# A nanobody on the helical surface of a Moraxella Sel1 repeat protein

The surface covered by this nanobody was a small patch on a Sel1 repeat family protein from Moraxella, formed by two helical stretches and the loop residues just beyond them. It mixed leucine, valine and tryptophan with the long polar side chains of glutamine and lysine.

Target sequence: MYNLAVAYFQGDGIQQNYQKAQAWYQKAADMGHASAKYNLGSMYFYGQGVAANQSHALALWQQAAKQGNAKAAHNIGVYYYKSNLEQNKAAAKQWFLVSCQLGLSDGCIKHDNFDKLTTN

Starting nanobody: EVQLVESGGGVVQPGRSLRLSCAASGFTLSDYSMHWVRQAPGKGLEWIGNIIVFNIKFYNPSLKSLVTISRDDSTNTLYLQMNSLRAEDTAIYYCARKRLGSPGLGIGNFDSWGKGTLVTVSS

Backbone model:
Amino acid sequence: MYNLAVAYFQGDGIQQNYQKAQAWYQKAADMGHASAKYNLGSMYFYGQGVAANQSHALALWQQAAKQGNAKAAHNIGVYYYKSNLEQNKAAAKQWFLVSCQLGLSDGCIKHDNFDKLTTN
Amino acid sequence: EVQLVESGGGVVQPGRSLRLSCAASGFTLSDYSMHWVRQAPGKGLEWIGNIIVFNIKFYNPSLKSLVTISRDDSTNTLYLQMNSLRAEDTAIYYCARKRLGSPGLGIGNFDSWGKGTLVTVSS
Repeated sequence: MYNLAVAYFQGDGIQQNYQKAQAWYQKAADMGHASAKYNLGSMYFYGQGVAANQSHALALWQQAAKQGNAKAAHNIGVYYYKSNLEQNKAAAKQWFLVSCQLGLSDGCIKHDNFDKLTTN
Repeated sequence: EVQLVESGGGVVQPGRSLRLSCAASGFTLSDYSMHWVRQAPGKGLEWIGNIIVFNIKFYNPSLKSLVTISRDDSTNTLYLQMNSLRAEDTAIYYCARKRLGSPGLGIGNFDSWGKGTLVTVSS
């Protein structure tokens, strides 16, 4: 299920099809696969094969992070960081810490250098 | 100076519960991934689980139903609750701090350890 979703998403060995990728990611996510929740969350965030839904994307990424997916935690951190709201800066830094503690070096870098991150 | 001091070990009867403590000083527990690890007589290290920020926890699947990890940030103390203890749970129990910037769960990349506390499950 998960590997088939990746193949449809990338067009790797079969015709790329975001709607089929979403369907197979959803089945894998329903079975508890953290990487499927992470990838499905990204599809909902960017509207790939589904209508964009950032609230649903964040919920999926939080579930994946609680299952140990450091990239999901990192994406939540980036989401809060890009809001530029003061109340969201603390959340962004904490989610980068989660990403770091789950093992993503980039999460550690962003957490440790949080005040130096460009706002553009 | 970073220190981790385990306590609460001892001799317990099978089927009973026990809570271990790990008092931390020299750092804030919630800034790190904090782990419980045990070593039974004549065996290698066995990872029990960890706790990180937002109270997110991971457990060794073989122990998940038997243990609960918690943290009291006001006392900077880590806990391990163990239930329905068995003779095979006899071990030295350690708390350990994962080095910042070190990826992954489980055993490895610990930069600080306690001395351990012995739990003996004996009838």

All structures and binding effects described here were predicted by a model, and none is an experimental result. Residues are numbered sequentially along each chain, without an antibody numbering scheme.

At the start, CDR2 supplied most of the contacts. Its I52 lay against target Q101 and L102, V53 against target L97 and V98, and F54 against target Q94, W95 and V98. Binder I56 reached target K66, while F58 spanned target K66, Q67, G68 and L102. Binder D31, Y32 and V53 made backbone hydrogen bonds to target Q101, and P103 in CDR3 rested on target G103. Each round made swaps in the parent sequence, meaning the best design up to that point.

## Round 1: S30D and I56L

Binder S30 in CDR1 only grazed target L97 and Q101, while I56 in CDR2 leaned on target K66. With aspartate and leucine in their places, the design ranked worse, and the parent sequence stood. The model could not place the variant reliably, so there were no contacts to show whether the added charge or the altered branching was responsible.

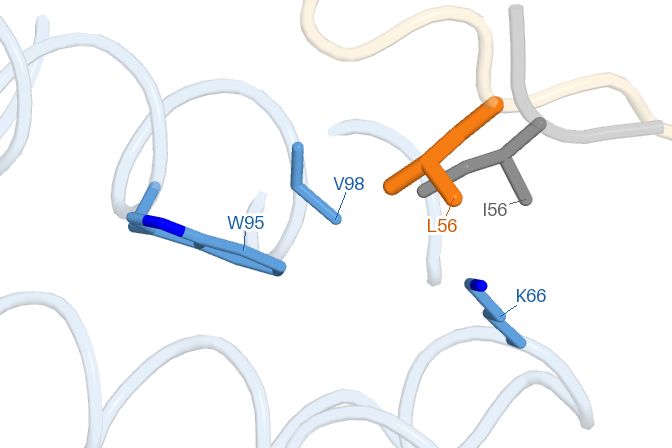
The I56L swap near target K66, W95 and V98, with the old side chain in gray, the new one in orange and target residues in blue. The close-ups each come from a single predicted structure, whose polar contacts are dashed; some don't hold up in repeat predictions, and the text doesn't count them.

## Round 2: P103L

Leucine replaced binder P103, the CDR3 residue resting on target G103. The swap was expected to reduce affinity and was dropped. No dependable binding geometry emerged. Proline restricts the backbone, so a longer, more flexible leucine may have loosened the loop.

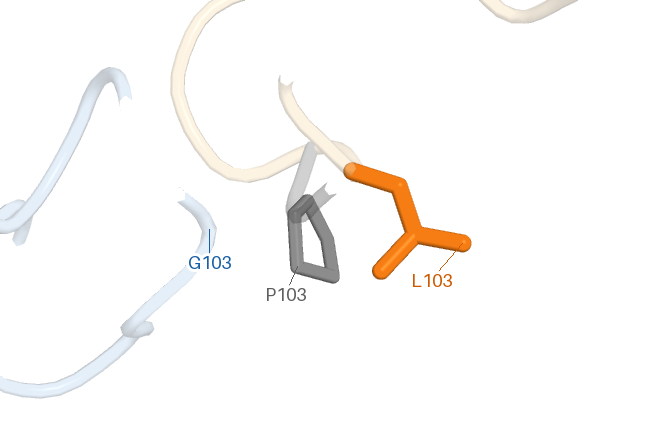
The P103L swap beside target G103.

## Round 3: F58V and G104I

Binder F58, which bridged target K66, Q67, G68 and L102, became valine, and binder G104, at the fringe of target L102 and G103, became isoleucine. By the model, this variant was less likely to bind, and it was set aside. Its position on the target was uncertain. Valine probably could not span what the ring had covered, although a branched residue in CDR3 could also have been at fault.

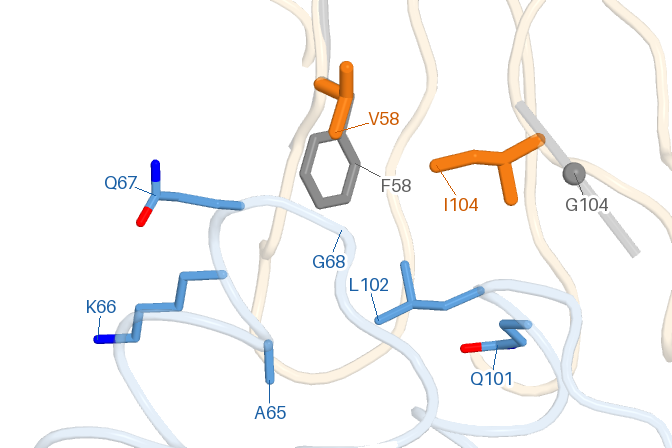
F58V and G104I laid onto the parent sequence's pose, with target K66, Q67, G68, Q101 and L102.

## Round 4: S33L

In CDR1, S33 made only glancing contact with target Q101 and was changed to leucine. The variant ranked worse, leaving the starting design as the parent sequence. The model found no convincing complex. Several binder residues already converged on that glutamine, and there may have been little room for a larger neighbor.

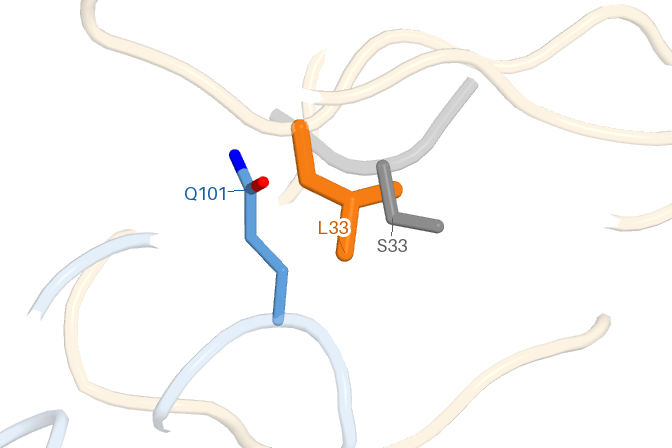
The S33L swap next to target Q101.

## Round 5: G104P

Proline replaced binder G104, which had skimmed target L102 and G103. The modelled interface improved greatly, and this variant became the parent sequence.

The proline settled against target L102, and the effect spread beyond it. Binder L100 now lay against target C100, binder G101 formed a main-chain-to-main-chain hydrogen bond with that cysteine, and S30 in CDR1 gained a backbone hydrogen bond to target Q101. Replacing a flexible glycine probably favored a CDR3 shape that fitted the end of the target helix. Isoleucine had brought no such gain in round 3, but the accompanying F58V clouded that comparison.

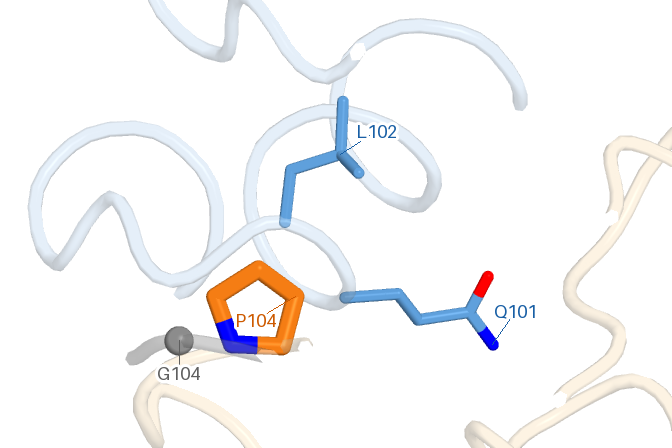
The G104P swap with target Q101 and L102.

## Round 6: F54L and P104N

Binder F54, lying across target Q94, W95 and V98, became leucine, and the new P104, against target L102, became asparagine. The pair was computed to be favorable, and both swaps were carried forward.

Each new side chain kept its predecessor's partners, and binder I56 additionally reached target V98. Position 104 therefore did not require a proline ring. Asparagine is comfortable in turns and may have supported a similar loop shape, though the gain could not be assigned to either swap alone.

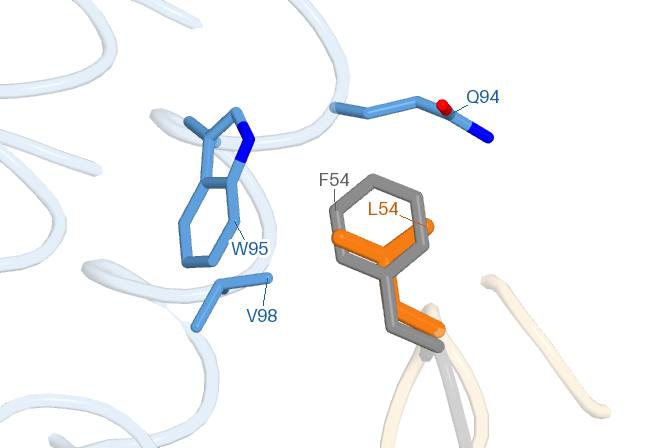
The F54L swap against target Q94, W95 and V98.

## Round 7: Y32I

Binder Y32, by now only brushing target Q101, was exchanged for isoleucine. The design ranked far worse and was discarded.

Isoleucine touched the glutamine just as lightly, but other contacts changed. Binder S30 lost its hydrogen bond to target Q101, V53 lost its packing against the same residue, and binder G101 lost its bond to target C100. A new contact between binder I56 and target W95 did not compensate. The tyrosine seemed to brace the binder's own loops, a job that a shorter, β-branched side chain might do poorly.

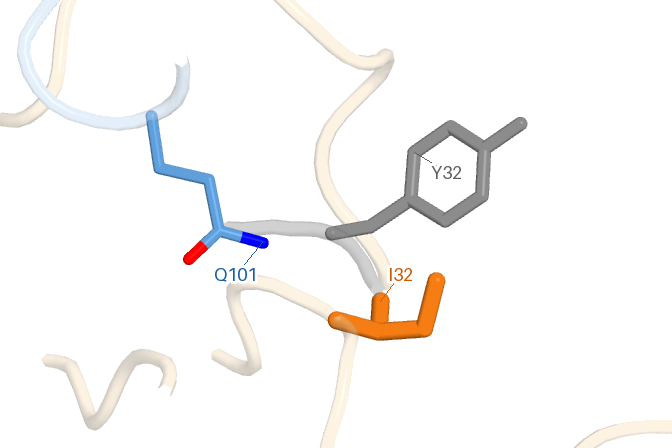
The Y32I swap near target Q101.

## Round 8: D31E and S102N

Glutamate replaced binder D31, a backbone hydrogen-bond partner of target Q101, and asparagine replaced binder S102, which lightly touched target Q101, L102 and G103. Together they were expected to reduce affinity sharply, so neither was kept.

E31 preserved the backbone bond, but N102 had no consistent contact with the target. Binder L100 and G101 lost their hold on target C100, and binder S30 lost its bond to target Q101. Either swap, modest as it looked, may have disturbed the loop arrangement that appeared in round 5.

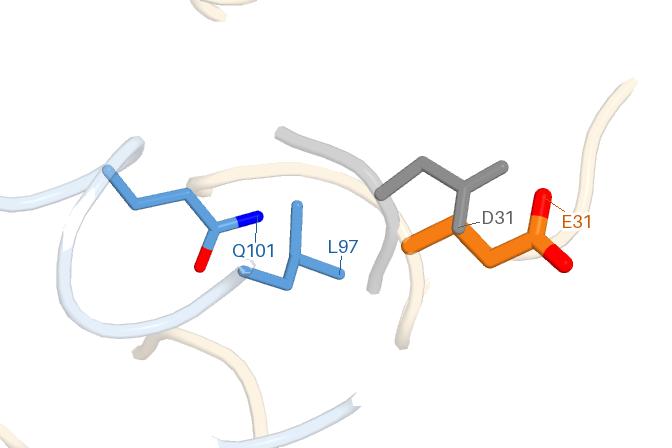
The D31E swap with target L97 and Q101.

## Round 9: Y32F and G101F

Phenylalanine went in at both binder Y32, on the edge of target Q101, and binder G101, whose main chain bonded to that of target C100. The model judged the variant much less likely to bind, and the parent sequence was retained. No trustworthy pose was obtained. A ring in place of glycine could have obstructed the close backbone approach, although loss of the tyrosine hydroxyl could not be excluded as a cause.

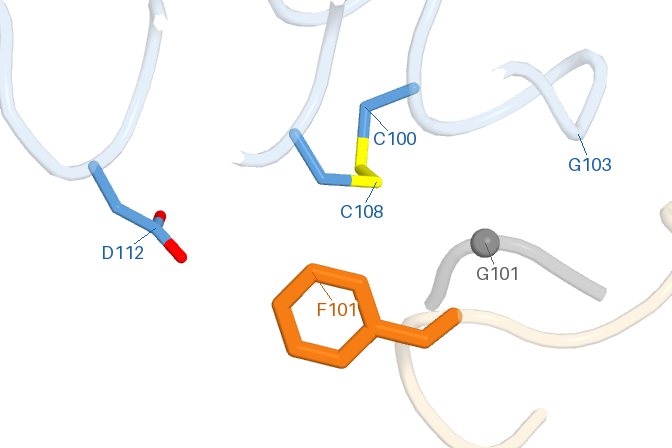
The G101F swap among target C100, G103, C108 and D112.

## Round 10: I52N and G101F

Binder I52, seated against target Q101 and L102, became asparagine, while binder G101, the backbone partner of target C100, again became phenylalanine. This combination was computed to be strongly unfavorable and was dropped. The complex was too uncertain to interpret. G101F was the common suspect with round 9, but putting a polar amide against the target leucine could have been costly in itself.

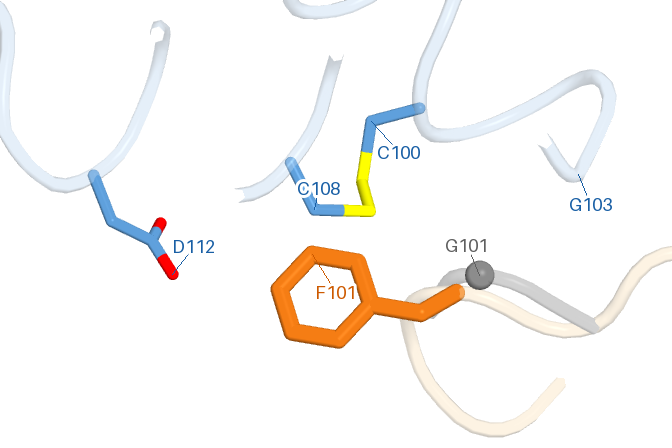
G101F laid onto the parent sequence's pose, near target C100, G103, C108 and D112.

## Round 11: D31W and I52Y

Tryptophan replaced binder D31, with its backbone bond to target Q101, and tyrosine replaced binder I52, which contacted target Q101 and L102. The result ranked far below the parent sequence, which stayed in place. The model did not settle on a binding mode. Two large aromatics may have crowded the target glutamine, but their effects could not be separated.

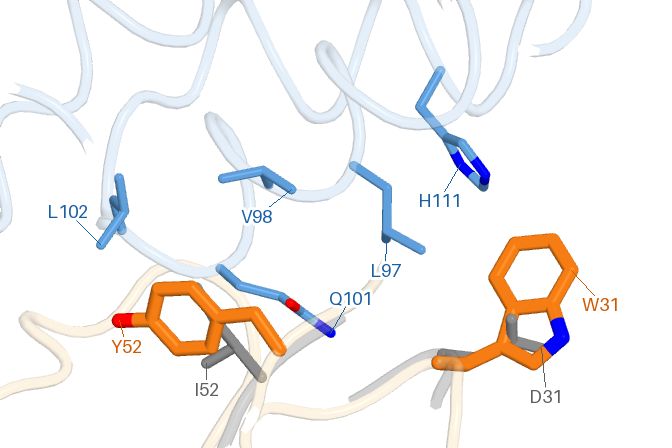
I52Y and D31W with target L97, V98, Q101, L102 and H111.

## Round 12: I52F

Binder I52 was changed alone this time, exchanging its aliphatic contact with target Q101 and L102 for a phenyl ring. A large loss of affinity was predicted, and isoleucine was retained. The variant had no reliable placement. Since phenylalanine is also hydrophobic, the position appeared to depend on isoleucine's size and shape as well.

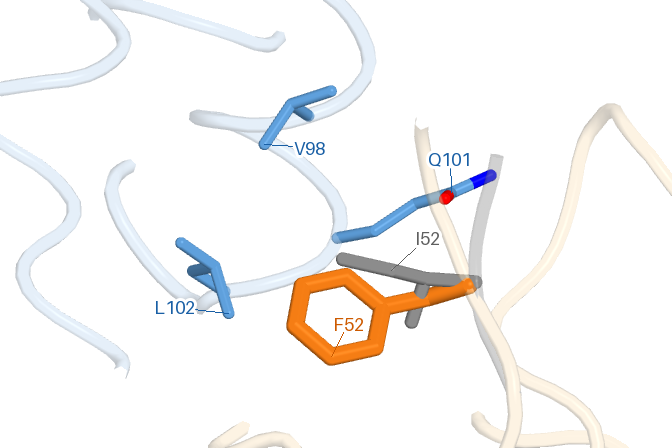
I52F laid onto the parent sequence's pose, beside target V98, Q101 and L102.

## Round 13: F58Q and G101Q

Glutamine replaced both binder F58, which covered target K66, Q67, G68 and L102, and binder G101, bonded to the backbone of target C100. The modelled interface deteriorated severely, and the swaps were not kept.

Here the nanobody shifted on the target. Its Q58 only grazed target G68 and L102, while its new Q101 reached target C108 and D112 and hydrogen-bonded to the aspartate. Binder P103 regained contact with target G103. In exchange, binder S30 lost its bond to target Q101, and binder L100 and N104 came away from target C100 and L102, respectively. The new contacts apparently could not repay the loss of the aromatic cover and the earlier seating of CDR3.

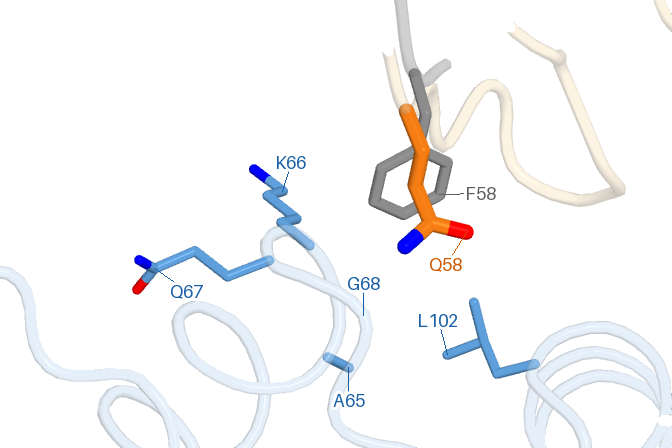
The F58Q swap with target A65, K66, Q67, G68 and L102.

## Round 14: I52H

Histidine took the place of binder I52 against target Q101 and L102. By the model, binding became far less likely, and the parent sequence was unchanged. Again there was no well-defined complex. Taken with I52F, this suggested that a flat ring, polar or not, fitted poorly where a compact aliphatic side chain had sat.

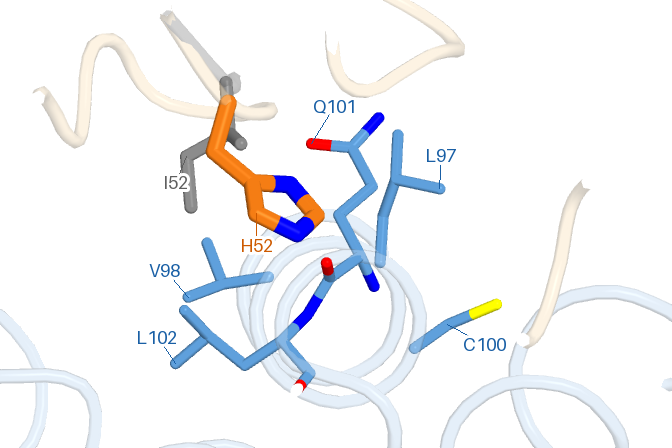
I52H laid onto the parent sequence's pose, with target L97, V98, C100, Q101 and L102.

## Round 15: V53I and S102L

Binder V53, which contacted target L97, V98 and Q101 and made a backbone bond to the last, became isoleucine. Binder S102, loosely adjacent to target Q101, L102 and G103, became leucine. The design ranked worse and was set aside.

I53 reproduced the valine's contacts, while the new leucine merely brushed target G103. Binder L100 picked up target Q101, and binder I56 lost target V98. These small changes did not clearly explain the result, though the leucine may have added hydrophobic surface with little to bury it against.

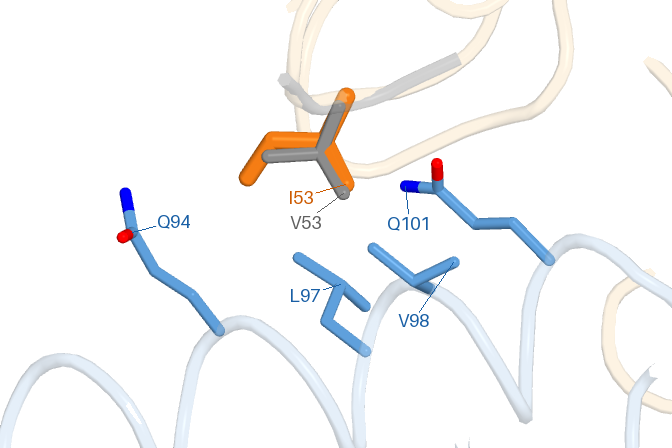
The V53I swap near target Q94, L97, V98 and Q101.

## Round 16: I56D and S102M

Aspartate replaced binder I56, which lay against target K66 and V98, and methionine replaced binder S102 at the margin of target Q101, L102 and G103. The pair was computed to be highly unfavorable and went no further. The model gave no credible pose. Although an aspartate near a lysine might suggest a salt bridge, isoleucine had probably been using the lysine's hydrocarbon stem and the adjacent valine, poor surroundings for a charge. The methionine may also have contributed.

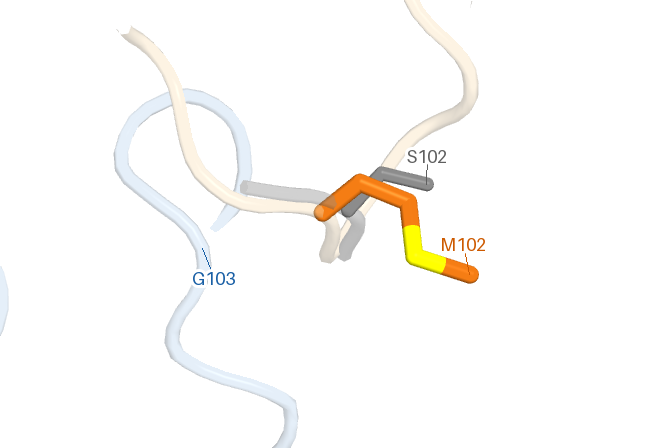
The S102M swap beside target G103.

## Round 17: V53L and L54F

Binder V53, against target L97, V98 and Q101, became leucine, and binder L54, against target Q94, W95 and V98, returned to phenylalanine. These swaps were expected to enhance affinity, and both entered the parent sequence.

L53 kept target L97 and V98 and the backbone bond to target Q101, while its packing moved from that glutamine to target Q94. F54 held the same partners as before. Binder L100 gained target Q101 and I56 lost target V98, but both changes had also occurred in round 15 and so were unlikely to explain the gain. Leucine and phenylalanine together may simply have covered the helix face better, though neither was tested alone.

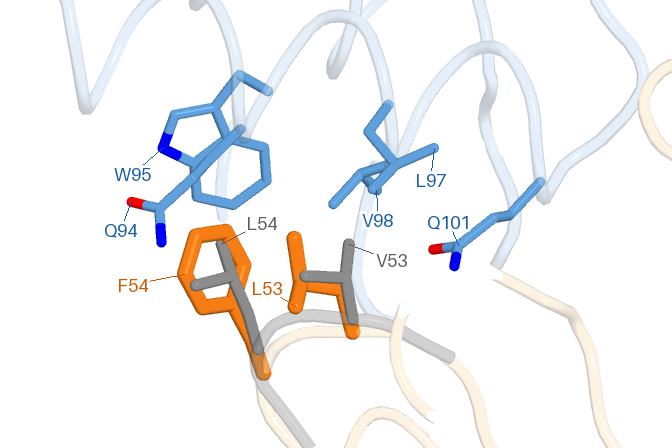
V53L and L54F against target Q94, W95, L97, V98 and Q101.

## The best design and what the target wants

The design from round 17 was the best overall. It differed from the start only by V53L and G104N, yet it ranked far better, and its interface was predicted with confidence.

Final nanobody: EVQLVESGGGVVQPGRSLRLSCAASGFTLSDYSMHWVRQAPGKGLEWIGNIILFNIKFYNPSLKSLVTISRDDSTNTLYLQMNSLRAEDTAIYYCARKRLGSPNLGIGNFDSWGKGTLVTVSS

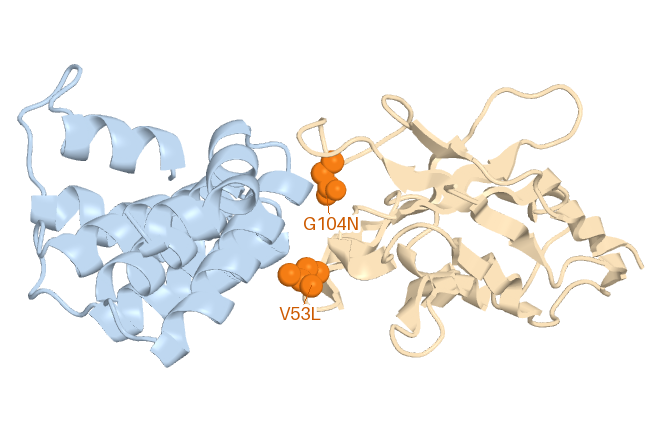
The whole final complex, with the target in pale blue, the binder in pale orange and the side chains that differ from the start as orange spheres.

The predictions favored a binder that surrounded target Q101 with backbone hydrogen bonds, from binder positions 30, 31 and 53, and covered the neighboring surface with a hydrophobic CDR2. In that loop, the preferred set was a compact isoleucine at 52 against target Q101 and L102, leucine at 53 and phenylalanine at 54 along the helix from target Q94 to V98, isoleucine at 56 beside target K66, and phenylalanine at 58 bridging the two helical stretches. Leucine was also accommodated at 54.

In CDR3, the model preferred L100 and a glycine at 101 close against target C100, with proline or asparagine at 104 on target L102. It also favored keeping binder Y32, S33 and P103, although none was a main contact in the final complex.

The clearest things to avoid were rings at binder position 52 and isoleucine at 32, followed by leucine at 33 or 103. Larger residues at binder 31, 101 or 102, a charge at 30 or 56, and loss of the ring at 58 also accompanied poorer predictions, but only in paired swaps, so those cautions were less certain.